The target, a STAS/SEC14 domain-containing protein from Flavobacteriaceae: MKFEDSKYYKILKHQKVEKPFGNFYFLDQFAISEIHEGVHFNYQMIDIISEEVIKFYNDFKKQNPKKLIYITNKINSYSLDPNSWIKTEAKYGIAYTRAIVNYNSWSHTNAAIEKMFSKANIKCCHTLDEAIEWAICQNE

The starting design, a 72-residue minibinder: SRYLKRLEKLLKKLGISDDLIKEFIDVLKKYGISDDKIEELIKLVEKPAKKGDNIDAFLNNVIQQVEAAANN

Backbone model:
């Protein structure tokens, strides 16, 4: 389910950031990404969206983006180099706590593998609502 | 470790080539993957095996994730 179709879209304050490679939603204590179908999510795209995160949270809201939870809502099929999250962590100091939402067993298995070997705190979810609710509880 | 031998036997039973099994097991040994993680891999591979999914893709994904984590 897209964030725009969730019950939380109308309830939770958010700012939408549209990029050619995906839609991003910046909420008070967590961010949601929805990468477009068929995208190869590369380091240039990571730089682009990471700078938007810093601009919104660090510069505008005066809030430490290192403490944010980053929800990846995998409603589409796309590719990503596993090293990309590590570079995001190293260069920008963000994405140390993430939720991954997968809608089929193969994608969920891949997320479990990533969680197993990543140094980040990763929550594997089956629904977007589960990830949002988890993110809210982590910030309380 | 006995979990590593169980994983190797399971992959042989699933018809995975000896070359890919050796490469996969060698990567787990090289980076010192714990017995707890090896046990979890056994559980994770059983689901795609039951569905007839591409087990080679599963193994290659694990190799990629292990090498990415170890290099950082």
């Amino acid at each position: 389910m897209k964030f725009e179709d969730s019950k939380y879209y109308k309830i939770l304050k958010h700012q939408k950031v549209e990029k050619p490679f995906g839609n991003f939603y910046f909420l008070d204590q967590f961010a949601i990404s929805e990468i477009h179908e068929g995208v190869h999510f590369n380091y240039q795209m990571i730089d682009i969206i990471s700078e938007e995160v810093i601009k919104f949270y660090n510069d505008f809201k005066k809030q430490n983006p290192k403490k944010l939870i980053y929800i990846t809502n995998k409603i589409n099929s796309y590719s990503l180099d596993p090293n990309s999250w590590i570079k995001t962590e190293a260069k920008y100091g963000i994405a140390y706590t993430r939720a991954i939402v997968n809608y089929n067993s193969w994608s969920h298995t891949n997320a479990a593998i990533e969680k197993m070997f990543s140094k980040a705190n990763i929550k594997c979810c089956h629904t977007l609502d589960e990830a949002i609710e988890w993110a809210i509880c982590q910030n309380e | 470790s006995r979990y590593l031998k169980r994983l190797e036997k399971l992959l042989k039973k699933l018809g995975i080539s000896d070359d890919l099994i050796k490469e996969f097991i060698d990567v787990l040994k090289k980076y010192g993957i714990s017995d707890d993680k090896i046990e979890e891999l056994i559980k994770l591979v059983e689901k795609p095996a039951k569905k007839g999914d591409n087990i080679d893709a599963f193994l290659n994904n694990v190799i990629q994730q292990v090498e990415a984590a170890a290099n950082n």

The site spanned two largely helical stretches of the target, Leu80 to Lys87 and Ser105 to Lys119, the second presenting hydrophobic Trp106, Ile113, Met116 and Phe117. The binder met it mainly with its third and fourth helices.

Nothing was measured in a lab: every structure and every outcome here was computed. Each trial mutated the best binder so far, called the template.

## Trial 1: Positions 57 and 61

Two mutations went into the binder's fourth helix: alanine 57 to methionine and asparagine 61 to threonine. Ala57 had touched the target's Trp106, while Asn61 had hydrogen-bonded to its Asn110 and rested against its Ile113. The variant's predicted grip was tighter, and it became the template. Both nonpolar contacts survived, but the hydrogen bond went. Methionine may have covered the tryptophan ring better, though neither mutation was tested alone.

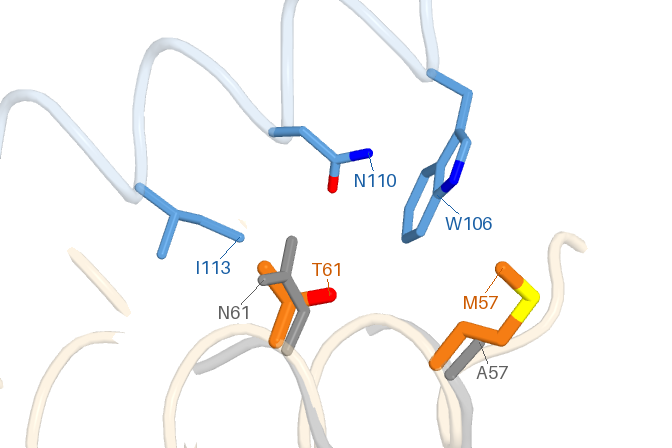
Alanine 57 to methionine and asparagine 61 to threonine, with old side chains gray, new ones orange and the target's Trp106, Asn110 and Ile113 blue. Dashes in these pictures mark polar contacts in a single prediction; the text follows the consensus of the predictions, so the two can differ.

## Trial 2: Positions 62 and 68

Valine 62 to histidine came with alanine 68 to lysine. Val62 had lain against the target's Ile113 and Phe117, and Ala68 against its Pro82. The substitutions sharply reduced predicted affinity and were dropped. No reliable complex emerged, perhaps because larger, polar side chains suited these nonpolar contacts poorly.

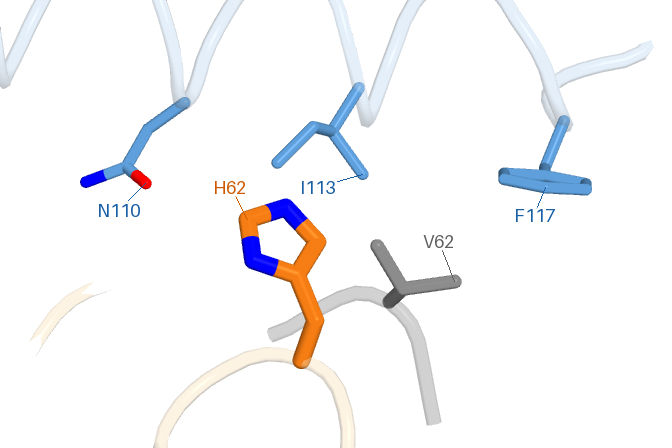
Valine 62 to histidine, laid onto the earlier pose, beside the target's Asn110, Ile113 and Phe117.

## Trial 3: Positions 58 and 72

Next came phenylalanine 58 to glutamate and asparagine 72 to histidine. Phe58 had contacted the target's Trp106, Thr109 and Ile113; the terminal Asn72 had hydrogen-bonded to its Asn83 and touched its Ile86. The binder was predicted to be far less able to bind, and the template stood. Its placement became uncertain. Putting a charge on a hydrophobic patch was a plausible cause, but His72 may have contributed.

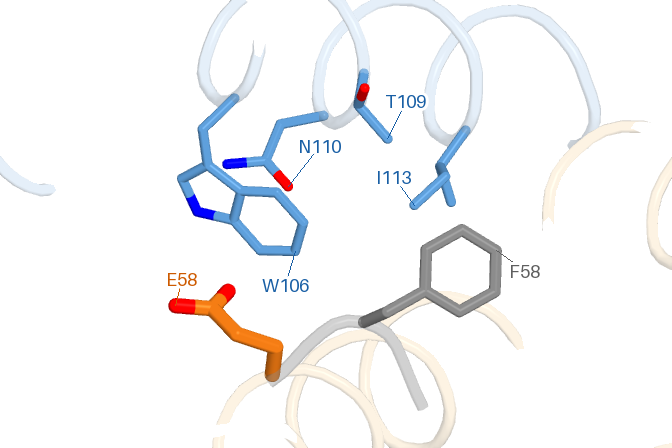
Phenylalanine 58 to glutamate, laid onto the earlier pose, with the target's Trp106, Thr109 and Ile113.

## Trial 4: Positions 33 and 69

Isoleucine 33 to arginine, in a loop, accompanied alanine 69 to leucine, in the fourth helix. Ile33 had leaned on the target's Phe117, and Ala69 had grazed that ring and Ile86. The modelled grip was much looser, so neither was kept. With no dependable structure to inspect, either charge or crowding near Phe117 could have been responsible.

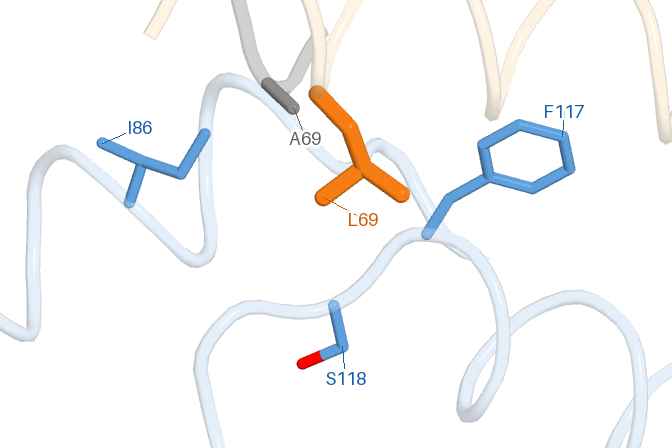
Alanine 69 to leucine, near the target's Ile86, Phe117 and Ser118.

## Trial 5: Position 41

Leucine 41 to valine shortened a third-helix side chain that had touched the target's Met116 and Phe117. The substitution greatly reduced predicted affinity and was discarded. No convincing binding arrangement remained. Valine, although hydrophobic, probably lacked the reach, and its branching near the backbone suits helices less well.

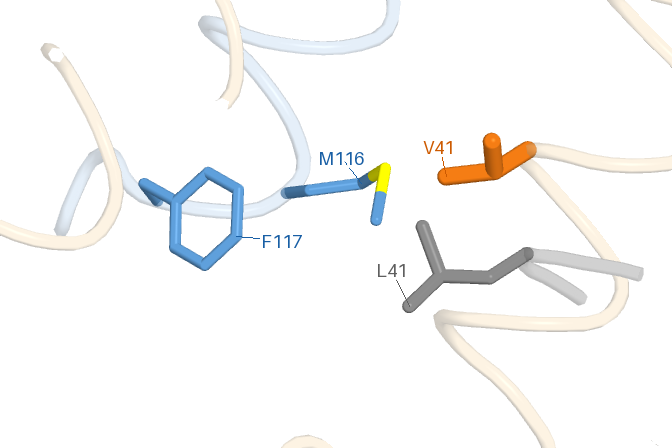
Leucine 41 to valine, with the target's Met116 and Phe117.

## Trial 6: Position 62

Valine 62 to threonine replaced a methyl group with a hydroxyl where the binder met the target's Ile113 and Phe117. The variant was expected to be less able to bind and was set aside. Thr62 retained Phe117 but lost Ile113. Since the size hardly changed, polarity was the likely problem, consistent with the earlier histidine variant.

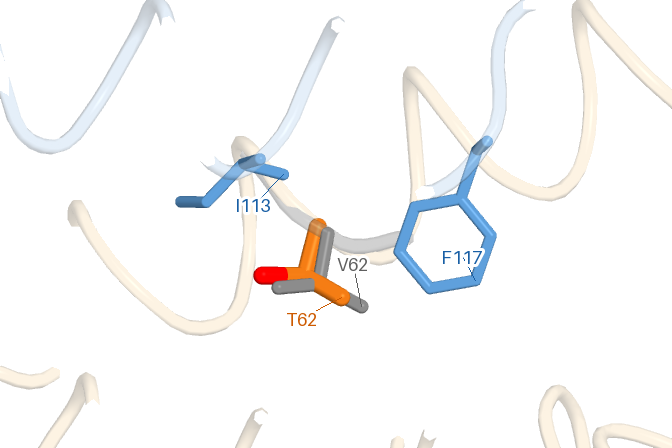
Valine 62 to threonine, beside the target's Ile113 and Phe117.

## Trial 7: Position 40

Glutamate 40 to glycine removed a third-helix side chain that had rested on the target's Met116. The predicted grip was about as tight as before, and the template stayed. Gly40 only brushed Met116, suggesting that the original contact contributed little.

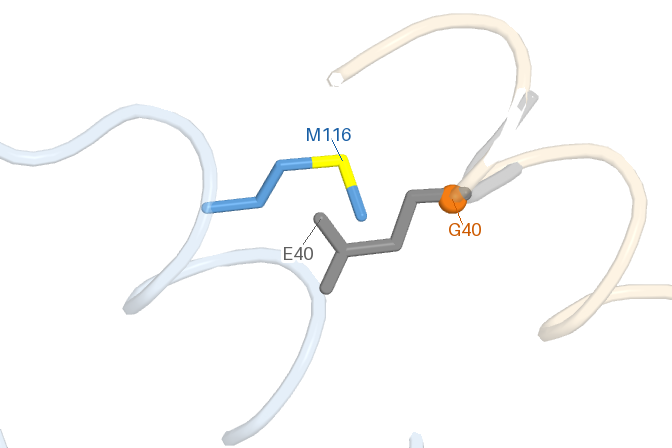
Glutamate 40 to glycine, near the target's Met116.

## Trial 8: Position 44

Leucine 44 to phenylalanine altered a third-helix contact with the target's Ala112 and Met116. Computed affinity fell steeply, so leucine stayed. The binder could no longer be placed reliably. A rigid aromatic ring may have been too bulky for this space.

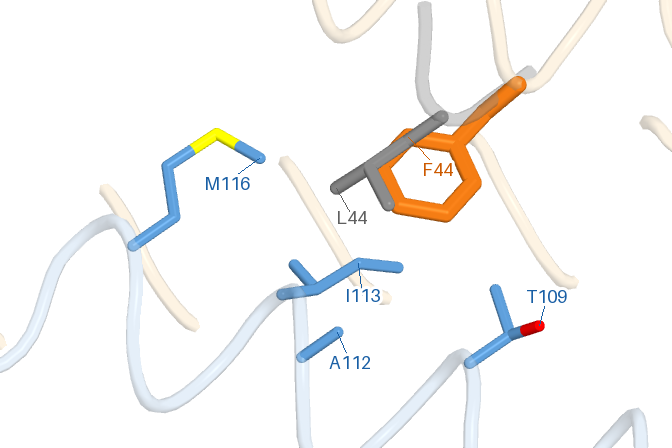
Leucine 44 to phenylalanine, among the target's Thr109, Ala112, Ile113 and Met116.

## Trial 9: Position 65

Glutamine 65 to tryptophan changed a fourth-helix residue touching the target's Pro82, Ile113, Glu114 and Phe117. The binder was predicted to be better able to bind and became the template. Trp65 kept those neighbours and added the target's Leu80, Trp85 and Ile86. Elsewhere, binder Asn72 reached target Lys87, while binder Lys37 lost target Phe117. The broad indole ring probably filled a largely hydrophobic space between the site's two stretches.

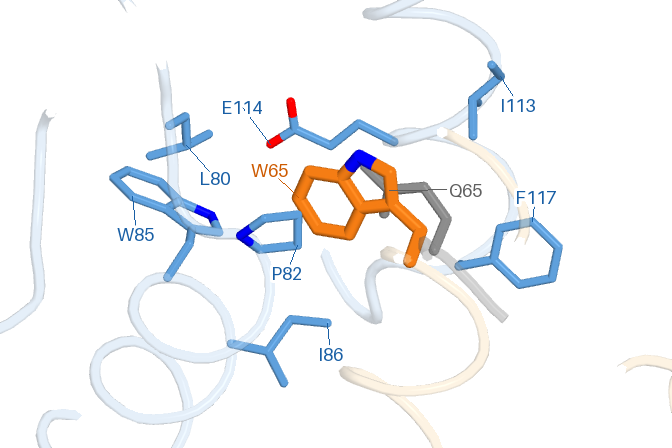
Glutamine 65 to tryptophan, with target residues including Leu80, Trp85, Ile86 and Phe117.

## Trial 10: Position 54

Asparagine 54 to leucine changed a loop residue that had only skimmed the target's Trp106. The predicted grip was far looser, and the mutation was dropped. No trustworthy complex resulted, which so faint a contact did not explain. Asparagine may have supported a loop shape that leucine could not.

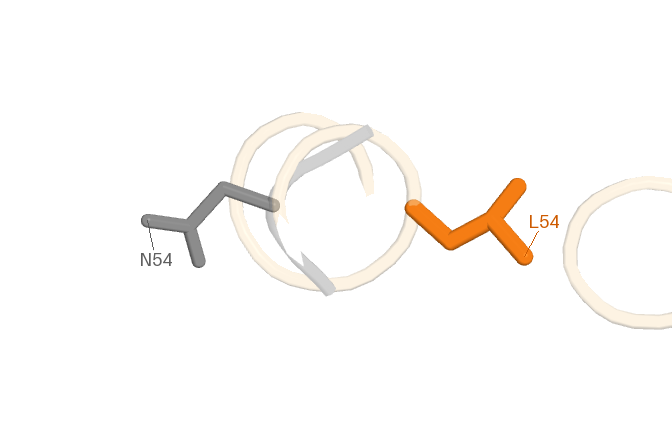
Asparagine 54 to leucine, laid onto the earlier pose, with no target residue close enough to draw.

## Trial 11: Position 40

Glutamate 40 to methionine made a contact with the target's Met116 nonpolar. The substitution was roughly neutral for predicted affinity and was not adopted. Met40 touched the same residue, and, as with glycine, the chemistry here seemed to matter little.

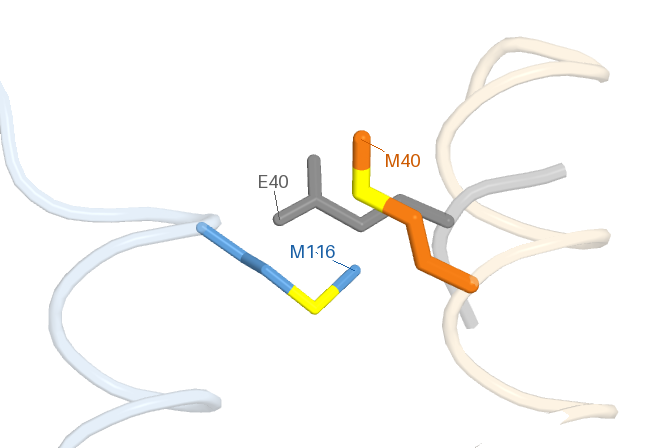
Glutamate 40 to methionine, beside the target's Met116.

## Trial 12: Position 23

Glutamate 23 to arginine reversed a charge in the second helix, at a position with no lasting target contact. The binder was expected to be about as able to bind, leaving the template unchanged. Arg23 also made no consistent contact, probably lying too far away to matter.

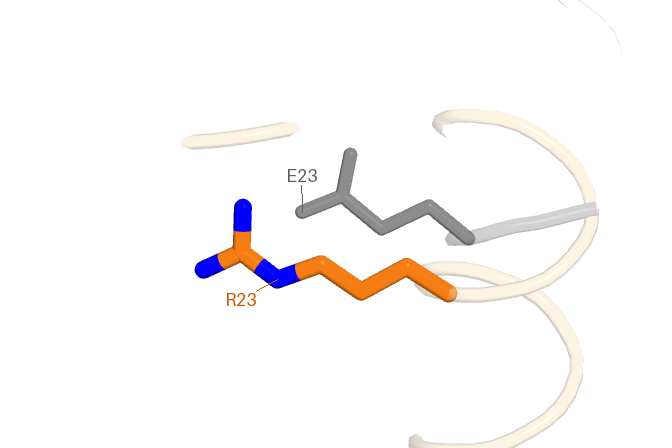
Glutamate 23 to arginine, with no target residue near enough to show.

## Trial 13: Positions 57 and 65

Methionine 57 to glutamate was paired with tryptophan 65 to glutamine. Met57 had touched the target's Trp106, and Trp65 had bridged both stretches of the site. The modelled grip loosened greatly, and the template held. Glu57 still touched Trp106 and gained a hydrogen bond to it, but Gln65 reached only the target's Ile113, Glu114 and Phe117. Losing the bridge probably hurt, given trial 9; the glutamate's share was unknown.

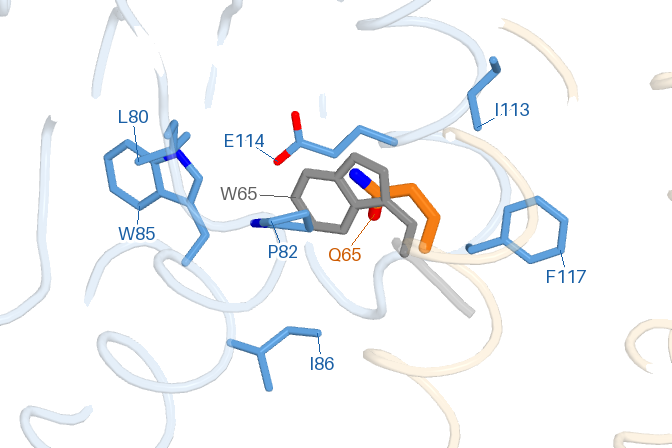
Tryptophan 65 to glutamine, with target residues including Pro82, Trp85, Ile113 and Phe117.

## Trial 14: Position 68

Alanine 68 to threonine enlarged a residue sitting against the target's Pro82 and Asn83. The substitution strongly reduced predicted affinity and was rejected. Thr68 touched the target's Pro82 and Ile86, while binder Trp65 lost Leu80 and Ile86. Binder Asn72 traded its hydrogen bond to target Asn83 for a backbone one to Lys119. The branched side chain may have nudged the helix out of its close fit.

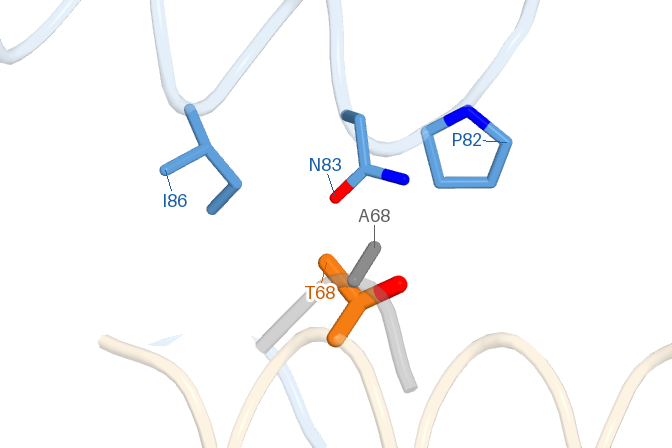
Alanine 68 to threonine, with the target's Pro82, Asn83 and Ile86.

## Trial 15: Positions 69 and 72

Alanine 69 to isoleucine joined asparagine 72 to glutamine. Ala69 had grazed the target's Ile86 and Phe117; Asn72 had hydrogen-bonded to its Asn83 and touched its Ile86 and Lys87. The variant was predicted to be less able to bind and was not kept. Ile69 settled against Phe117, but Gln72 retained only Ile86, and binder Trp65 lost target Leu80. Added bulk or the missing hydrogen bond could have explained the decline.

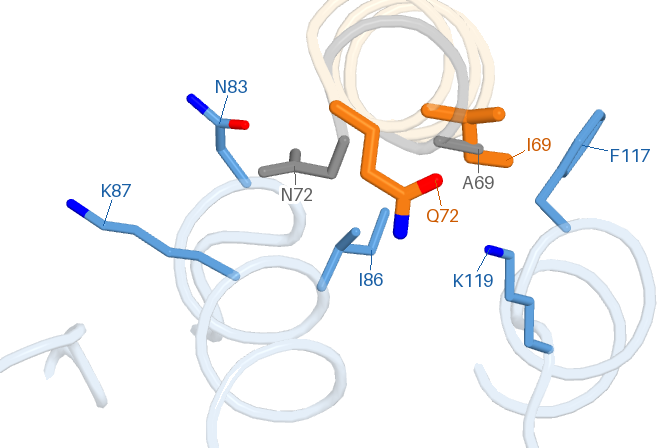
Alanine 69 to isoleucine and asparagine 72 to glutamine, near the target's Asn83, Ile86, Lys87 and Phe117.

## Trial 16: Positions 44 and 69

Leucine 44 to glutamate was combined with alanine 69 to isoleucine. Leu44 had touched the target's Ala112, and Ala69 had lightly brushed its Ile86 and Phe117. The computed grip was looser, so both were dropped. Ile69 met those neighbours more fully, but Glu44 made only glancing contacts. Binder Lys50 gained a hydrogen bond to target Thr109, while binder Lys37, Phe58 and Trp65 lost the target's Met116, Trp106 and Leu80, respectively. Either mutation might have shifted the binder.

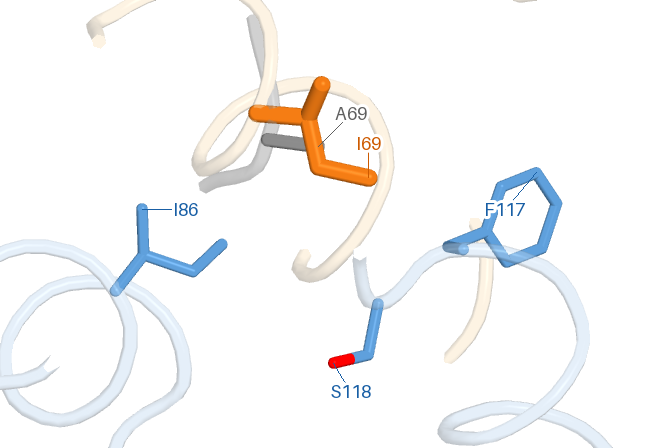
Alanine 69 to isoleucine, beside the target's Ile86, Phe117 and Ser118.

## Trial 17: Positions 11 and 59

Leucine 11 to valine and leucine 59 to alanine trimmed residues in the first and fourth helices, neither in regular contact with the target. The binder was predicted to be better able to bind and became the template. Neither new residue engaged the target, and binder Asn72 lost target Lys87, so the contacts did not explain the gain. The binder's own helices may have settled differently.

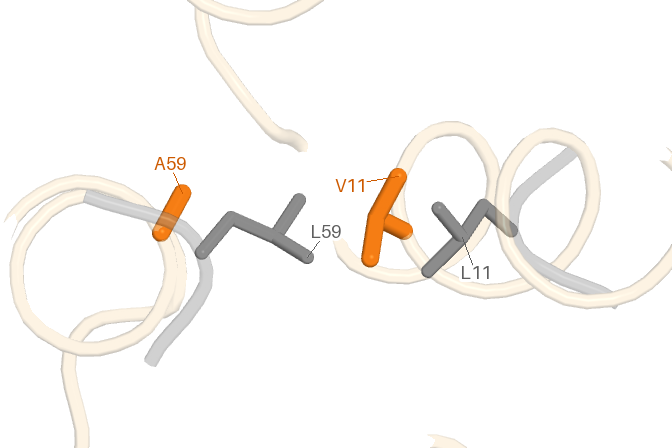
Leucine 11 to valine and leucine 59 to alanine, with no target residue close enough to draw.

## Trial 18: Position 40

Glutamate 40 to methionine was tried on the new template, where Glu40 still touched the target's Met116. Predicted affinity was essentially unchanged, and glutamate stayed. Met40 preserved the contact, again suggesting a tolerant position.

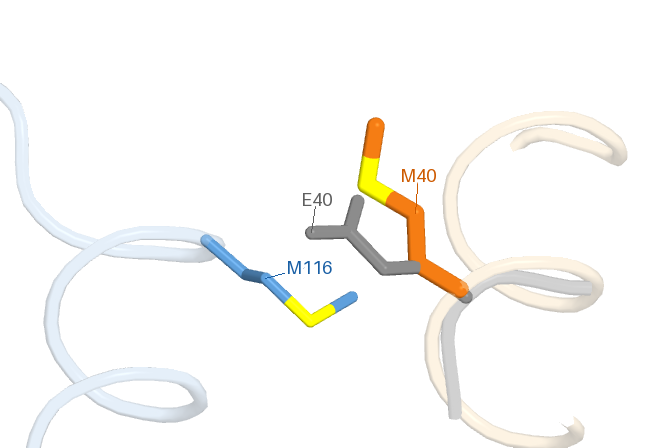
Glutamate 40 to methionine, with the target's Met116.

## Trial 19: Position 52

Glycine 52 to serine added a small side chain at a loop position without sustained target contact. The predicted grip was much the same, and the mutation was not carried forward. Ser52 also stayed off the interface, and the loop apparently accommodated it.

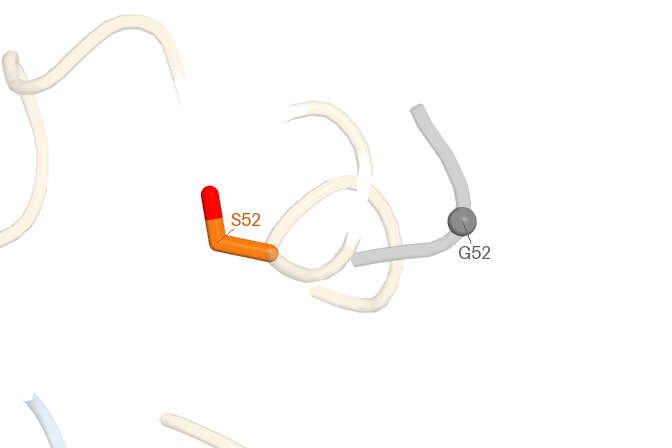
Glycine 52 to serine, with the old binder laid onto the new pose and no target residue near enough to show.

## What the predictions favored

The best design came from trial 17 and was predicted to bind far better than the start. It carried leucine 11 to valine, alanine 57 to methionine, leucine 59 to alanine, asparagine 61 to threonine and glutamine 65 to tryptophan.

Its sequence: SRYLKRLEKLVKKLGISDDLIKEFIDVLKKYGISDDKIEELIKLVEKPAKKGDNIDMFANTVIQWVEAAANN

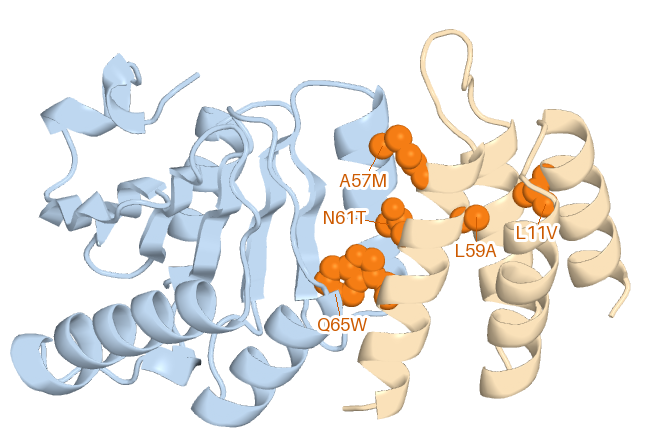
The final complex, with the target pale blue, the binder pale orange and side chains that differ from the start as orange spheres.

The predictions favored a closely fitted hydrophobic face. The clearest lesson was tryptophan at binder position 65, bridging the target's Pro82 and Ile86 to its Ile113 and Phe117. Along the same helix, binder Met57 covered target Trp106, while Phe58, Thr61 and Val62 gathered around target Ile113. Binder Ile33 and Val66 met target Phe117, and leucines at 41 and 44 suited its Met116 and Ala112. Hydrogen bonds ran from binder Lys37 to the backbone of target Met116 and from binder Asn72 to target Asn83.

Binder positions 23, 40 and 52 tolerated the mutations tried, while the gains at 57 and 61, and at 11 and 59, were seen only as pairs. Single mutations argued against shortening Leu41, making Leu44 aromatic, making Val62 polar, enlarging Ala68 or replacing the loop's Asn54 with leucine. Paired mutations warned, less conclusively, against bulk at 69 and against charges at 33, 44, 57 and 58, where the predictions favored nonpolar side chains.